# Fitting a minibinder to a Teredinibacter turnerae lipoprotein

The site on this putative lipoprotein from Teredinibacter turnerae poses a mixed chemical problem. Its helices and loops present methionines and phenylalanines alongside acids, bases and histidines, so a binder has to cover greasy surface without stranding polar groups away from water. All structures and outcomes here are computed from modelled interfaces, not measured.

Target sequence, possibly one domain of the protein: MHKRTLLVIALVFTVITGCSRHSELHEAMETMGDSFKAMRNETDKAKLQEELAAFKGALDIAIQQKIMPEDQSVFDEGMKKTQEALAQLEAAVASGNDAAIAEALKKVGGFRKEFHEKLGVK

Starting minibinder, 94 residues: DRERRLIEFVRRLAADPGGPATLRQSGPDRLVLERGSGRRLSFEFSLEELRRAKDRMSPEDRQRLEFYAAMALFMNADDDELYERINRVLEILQ

Here is the predicted structure of the unmutated complex.
Amino acid sequence: MHKRTLLVIALVFTVITGCSRHSELHEAMETMGDSFKAMRNETDKAKLQEELAAFKGALDIAIQQKIMPEDQSVFDEGMKKTQEALAQLEAAVASGNDAAIAEALKKVGGFRKEFHEKLGVK
Amino acid sequence: DRERRLIEFVRRLAADPGGPATLRQSGPDRLVLERGSGRRLSFEFSLEELRRAKDRMSPEDRQRLEFYAAMALFMNADDDELYERINRVLEILQ
């Protein structure tokens, strides 16, 4: 009896705090944008790795977001493609090859054009 | 009534299965909320119009516009002025 009452109270408290989850998507997208811009202008490999880690952490948060049901499938596809581009960038950064890093950054940046064209044509 | 039309447009975007809408800049304080190429679904608004509209929006309408703006934020990370304007949209919607 008391254990189930505590679970109900915890669930209600979780629902109340769920209102702040709207800002989690905003914060994640802002962090992704800021870290992407920083990576494009960065020549120090250690700082590049820091910004890459920030981008990845924010993307992991973004992937978990529950949005309006009618948009969820399109959102999930966009996040998955961003993950694939990020994996290529991670490999390029690990290689230390400046040309590969620049190319991978262009792919991450160019991804939004492909995303717009694929989703906006219809 | 500009505010009502903005709210109705957000609802129209939600009914269209074409994917996330985006924001572009059409003037110093004016943005266009639109869906994809062809621009068949678009609505131009100012930040001041949005401030007036937000209190009339349902929580659902606010959440939808917040989603569209958040997606547009990353999508436009290479355009500093637009990026900043989209952040202002998100701040208004909090």

The binder meets the site mainly through its third and fourth helices. Each round alters the template, meaning the best design so far, and is compared with it. Residues belong to the binder unless identified as the target's.

## Round 1: D16E

D16 lies in a loop and has no lasting contact with the target. The D16E variant is predicted to perform on par with the template. The longer acid finds no partner either, and although contacts from Q63 and A70 to target M68 and L25 drop away, the overall result holds. The template stays.

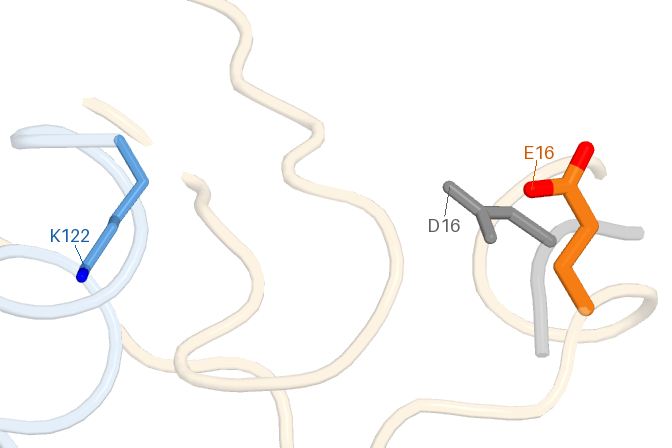
D16E near target K122, with the old side chain in gray, the new one in orange and target residues in blue. Throughout, dashed lines are the polar contacts of just the one model drawn; the discussion ignores those that don't recur across predictions.

## Round 2: E60D

E60, on helix 3, only grazes target M68. The E60D variant is expected to bind as strongly as the template. The shorter aspartate loses that touch, which apparently contributes little. The change is not kept.

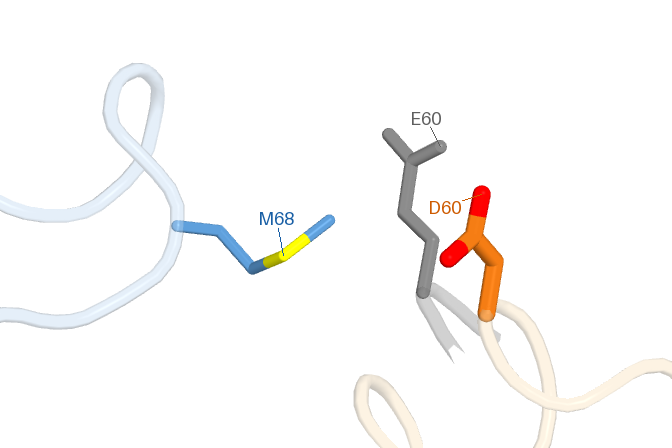
E60D beside target M68.

## Round 3: D80N and L90E

On helix 4, D80 forms a salt bridge with target K37, and L90 rests against target H26. The calculation suggests poorer binding for D80N with L90E. Neutral N80 hardly reaches the lysine, while E90 still lies against the histidine. L73 and A77 gain contacts, but Y83 loses some. The missing charge pair and the loss of a greasy side chain are both plausible costs, and the pair is dropped.

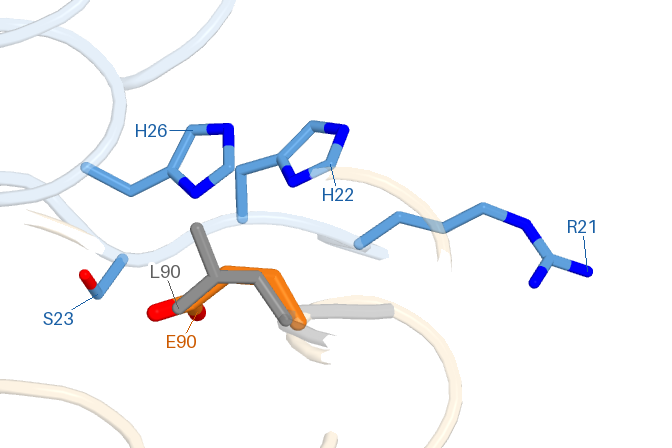
L90E with target R21, H22, S23 and H26, the old binder superimposed on the new pose.

## Round 4: D78H

D78, in the loop after helix 3, pairs with target R112. Following D78H, predicted binding is essentially unaltered. That salt bridge disappears, but H78 makes a backbone hydrogen bond with target R40, and D80 gains a salt bridge to the same arginine. These gains may offset the loss. The template stays.

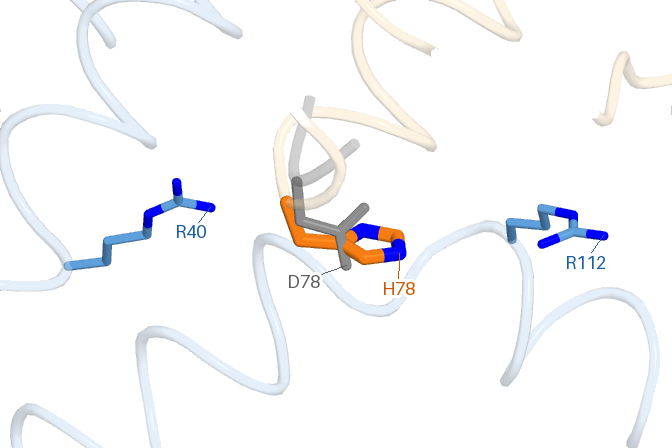
D78H with target R40 and R112.

## Round 5: R64Y and D80L

R64, on helix 3, leans on target M68 and forms a salt bridge with target E70, while D80 pairs with target K37. Should R64Y and D80L be made, recognition is predicted to deteriorate sharply. No reliable placement of the binder emerges. Removing two charge pairs at once is a likely cause, though their shares cannot be separated. Neither change is kept.

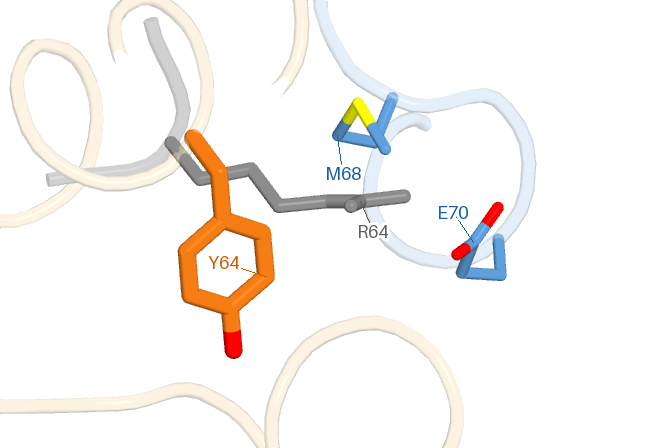
R64Y with target M68 and E70.

## Round 6: Q63M and R64A

Q63 and R64 both lie against target M68, with the arginine also reaching target E70. The Q63M and R64A variant is predicted to perform far worse than the template. Its binding position is too uncertain to read contacts from. Alanine offers neither arginine's reach nor its charge, which could explain the decline, but the methionine may contribute too. The template stays.

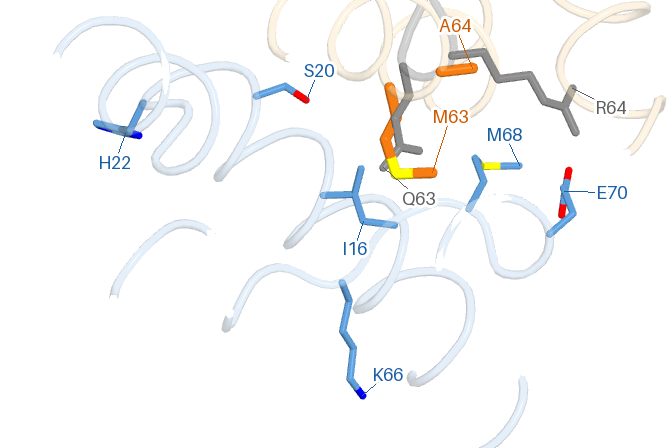
Q63M and R64A with target I16, S20, H22, K66, M68 and E70.

## Round 7: F74W and D78E

F74, on helix 3, sits against target M32 and F55, and D78 pairs with target R112. With F74W and D78E, the variant is expected to bind more strongly than the template.

W74 keeps the phenylalanine's partners and adds target M29, G33, F36, V108, F111 and R112. E78 lies against target F36 and forms salt bridges with both R40 and R112 of the target. The larger ring probably fills a hydrophobic pocket more completely, while the longer acid can span the arginines at its edge. The credit belongs to the pair, and this variant becomes the template.

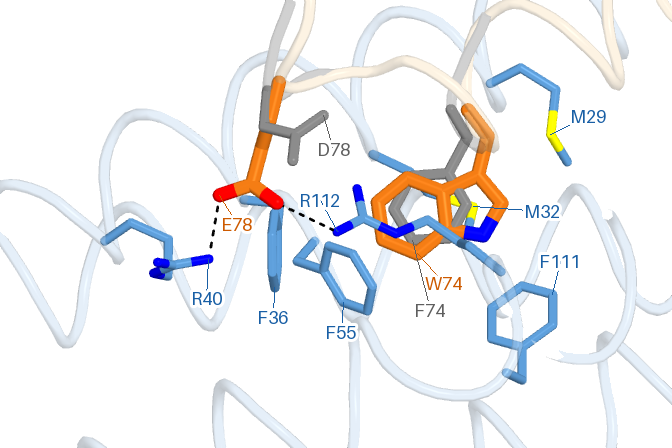
F74W and D78E with target M29, M32, F36, R40, F55, F111 and R112.

## Round 8: W74I and E78D

W74 occupies the pocket around target M32, F36 and F55, and E78 links target R40 and R112. Modelling W74I with E78D suggests much poorer binding, and the complex no longer settles into a dependable arrangement. Both side chains shrink. Since the starting design accommodates D78, suspicion falls more on isoleucine, which lacks a broad, flat ring. The template stays.

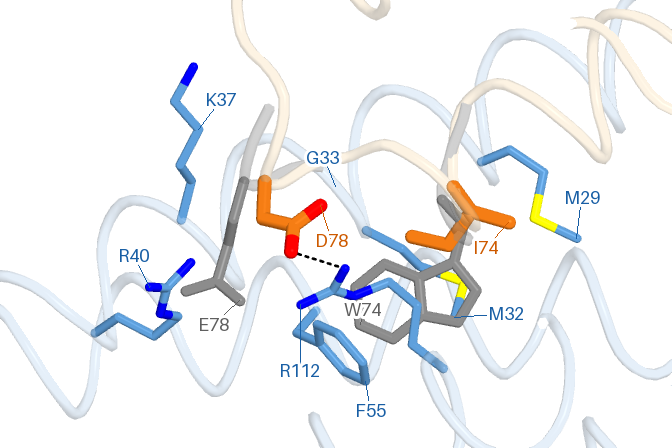
W74I and E78D with target M29, M32, G33, K37, R40, F55 and R112.

## Round 9: N87H and L90D

N87 and L90, a turn apart on helix 4, both meet target H26, through a hydrogen bond and through packing respectively. Following N87H and L90D, predicted binding is greatly reduced. H87 lies against target E30 instead, while D90 touches and hydrogen bonds to target H26. That bond may be poor compensation for losing leucine's nonpolar surface and asparagine's bond. Both changes are discarded.

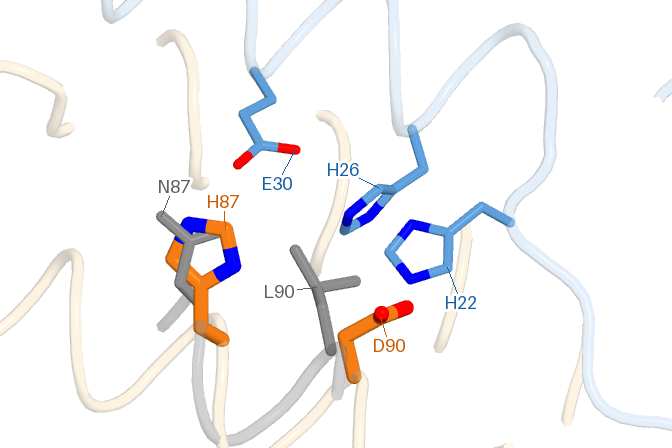
N87H and L90D with target H22, H26 and E30.

## Round 10: L90E

L90 rests against target H26 and this time changes alone. With L90E, recognition is expected to deteriorate severely, and the model cannot place the binder with confidence. Together with rounds 3 and 9, this suggests that an acid is a poor substitute for leucine here, perhaps because partly burying a charge is costly. The contacts do not explain why round 3, on the earlier template, suffers less. L90 stays.

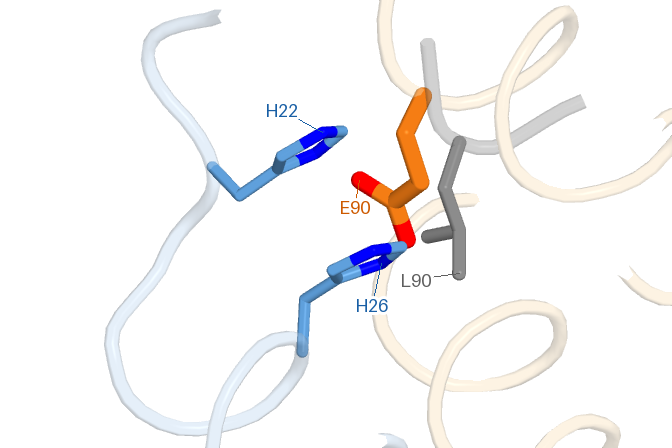
L90E with target H22 and H26.

## Round 11: M75T and N87H

M75, on helix 3, lies against target F115 and H116, and N87 hydrogen bonds to target H26. The M75T and N87H variant is predicted to perform worse than the template. T75 keeps methionine's partners and adds a backbone hydrogen bond with target R112, while H87 again trades its bond for contact with target E30. Despite gains elsewhere, that lost bond or threonine's smaller surface may tip the balance. Neither change is kept.

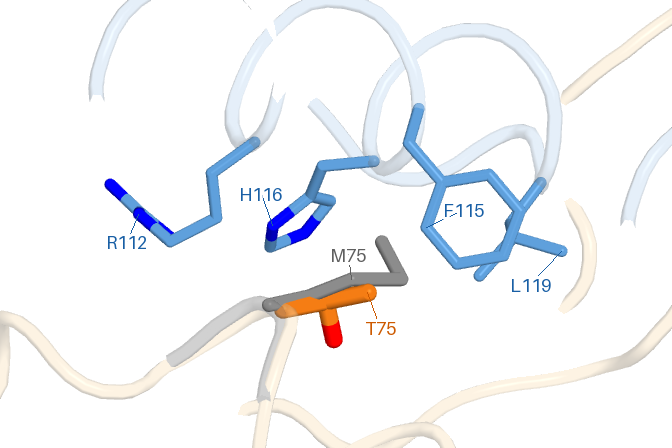
M75T with target R112, F115, H116 and L119.

## Round 12: G19P and G36P

Both glycines sit in loops. G19 just brushes target D71 and L119, and G36 has no consistent partner. The variant carrying G19P and G36P is expected to bind more strongly than the template.

P19 now rests on target V121 and P36 on target H116, although E78 loses touch with target F36. Proline supplies a nonpolar ring and restricts the backbone, so the loops may both cover more surface and give up less freedom on binding. Neither proline is tested alone, and both enter the template.

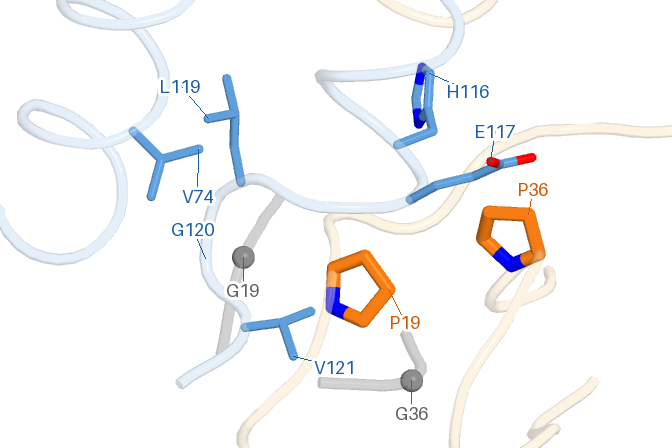
G19P and G36P with target V74, H116, E117, L119, G120 and V121.

## Round 13: E66R

In this template E66, on helix 3, touches and hydrogen bonds to target H22. The prediction for E66R suggests poorer binding. Arginine keeps the touch but loses the bond, plausibly because it cannot accept a hydrogen bond from histidine as glutamate can. E66 stays.

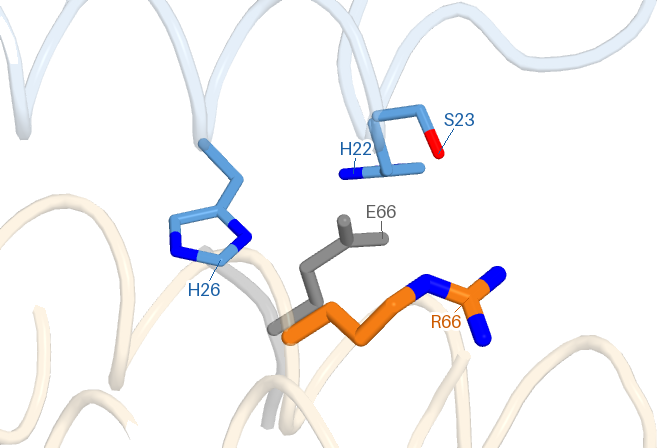
E66R with target H22, S23 and H26.

## Round 14: E60D and A70F

E60 now lies against target M68, and A70, on helix 3, nestles against target L25 and M29. Following E60D and A70F, predicted binding falls steeply, with no trustworthy docking position. E60D is neutral in round 2, albeit on an earlier template, so phenylalanine is the likelier culprit. A space that suits a methyl group may have no room for a ring. The pair is dropped.

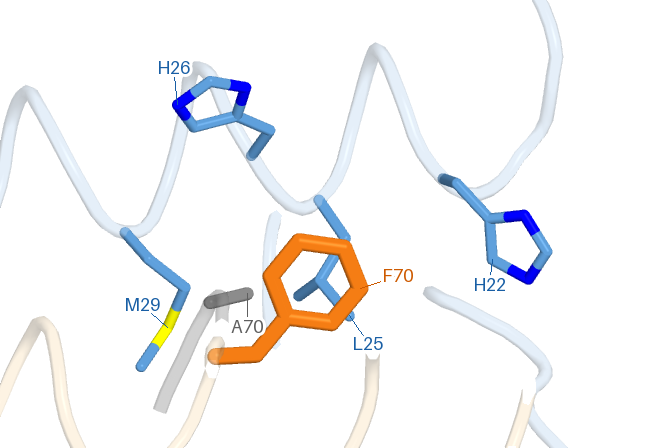
A70F with target H22, L25, H26 and M29.

## Round 15: E91Y

E91, on helix 4, makes no sustained contact with the target. Should E91Y be made, recognition is predicted to continue largely unaltered. Tyrosine does reach target H26, but a contact at the margin of the interface may add little. The template stays.

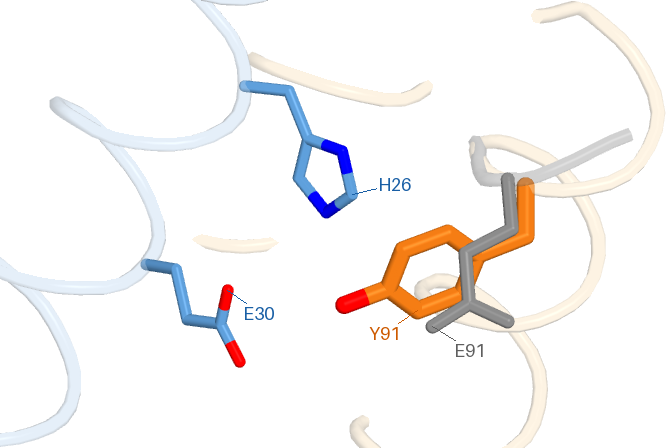
E91Y with target H26 and E30.

## Round 16: W74L

W74 contacts target M29, M32, G33, F36, F55 and R112. The W74L variant is predicted to perform far worse than the template. Of those partners leucine retains only the methionines, and E78 also loses its salt bridge to target R112. New contacts elsewhere do not compensate. This single change supports the inference from rounds 7 and 8 that the pocket favors a large aromatic ring. W74 stays.

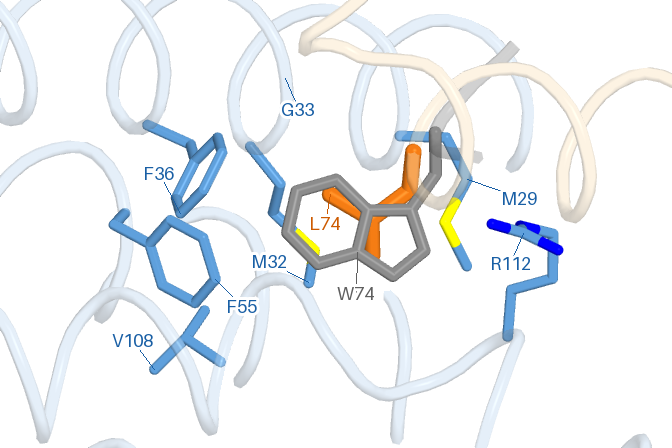
W74L with target M29, M32, G33, F36, F55, V108 and R112.

## Round 17: Y83K

Y83, on helix 4, hydrogen bonds to the backbone of target E30 and D34, and also touches and bonds to the side chain of target D34. The Y83K variant is expected to bind far more strongly than the template.

K83 replaces these contacts with a salt bridge to target D34. Elsewhere, S37 gains hydrogen bonds to the backbone of target H116 and E117, and M75 meets target K113. A flexible cation probably suits this acidic patch better than a bulky ring and may let the whole binder seat more closely. This variant becomes the template.

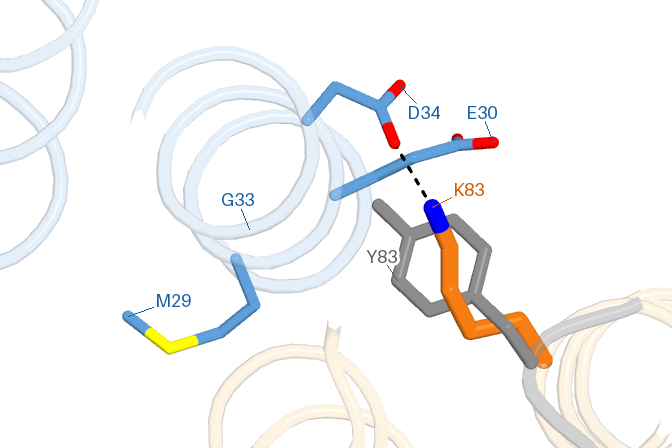
Y83K with target M29, E30, G33 and D34.

## Round 18: R64Y

R64 still leans on target M68 and pairs with target E70. Modelling R64Y alone suggests poorer binding. Tyrosine touches both residues and hydrogen bonds to the glutamate, but a neutral hydroxyl appears to be an inadequate replacement for the positive charge, consistent with rounds 5 and 6. R64 stays.

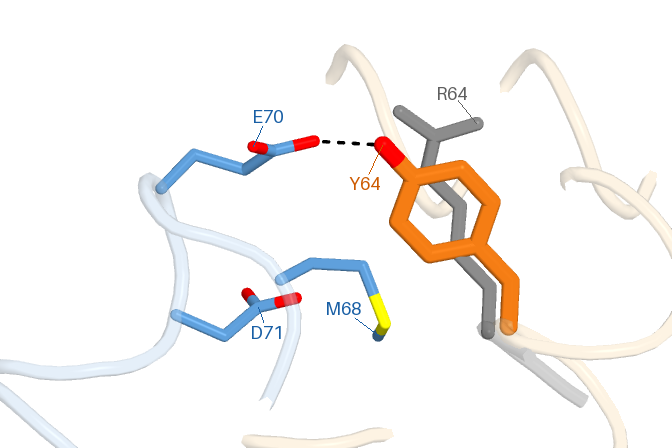
R64Y with target M68, E70 and D71.

## Round 19: L73Y

L73, on helix 3, rests against target E30. Following L73Y, predicted binding is greatly reduced. Tyrosine keeps that contact and also touches and hydrogen bonds to target D34, but S37 loses its bond to target E117 and M75 loses target K113. The ring may crowd the patch that K83 uses and shift the binder. The change is discarded.

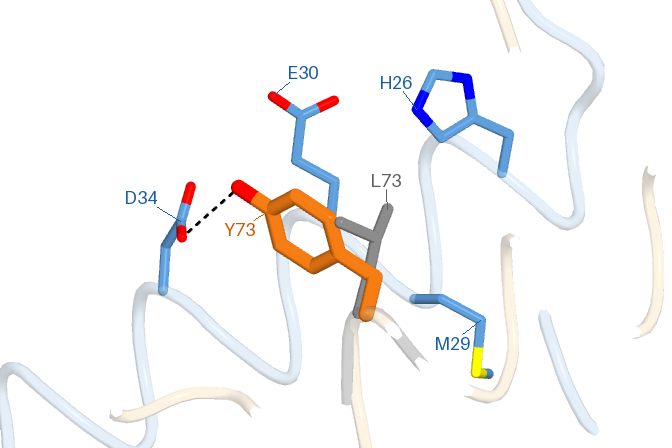
L73Y with target H26, M29, E30 and D34.

## What this target wants from a binder

The best design is the template from round 17, carrying G19P, G36P, F74W, D78E and Y83K. It is predicted to bind far better than the starting design, with a confidently modelled interface.

Final sequence: DRERRLIEFVRRLAADPGPPATLRQSGPDRLVLERPSGRRLSFEFSLEELRRAKDRMSPEDRQRLEFYAAMALWMNAEDDELKERINRVLEILQ

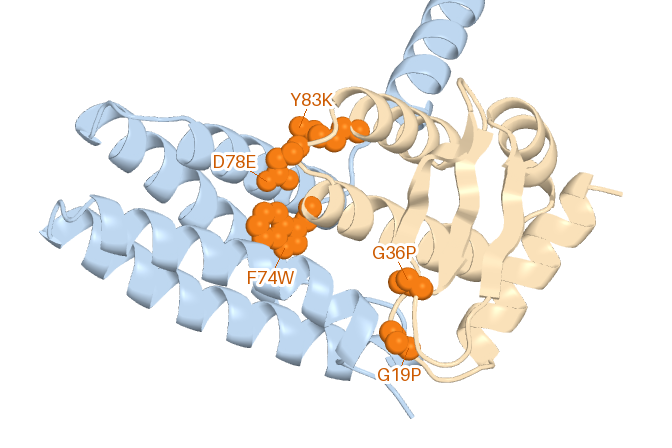
The final complex, with the target in pale blue, the binder in pale orange and side chains that differ from the start as orange spheres.

The predictions favor a hydrophobic core along helix 3, anchored by tryptophan at 74 in the pocket lined by target M29, M32, F36 and F55. F67 and M71, though never varied, cover target F75, while A70, L73 and M75 complete this face.

Around the core, they favor complementary charges: R64 for target E70, K83 for target D34, E78 for target R40 and R112, and D80 for target K37. The evidence is most direct at 64 and 83. Near target H22 and H26, they favor E66, a hydrogen-bonding N87 and a nonpolar L90. Prolines at 19 and 36, taken together, suit the target's C-terminal end.

The changes to avoid, by these predictions, are smaller aliphatic residues at 74, aromatic rings at 73 and probably 70, acids at 90, arginine at 66 and loss of the positive charge at 64. Added contacts alone are a poor guide, since a side chain can gain a partner while costing the rest of the interface more.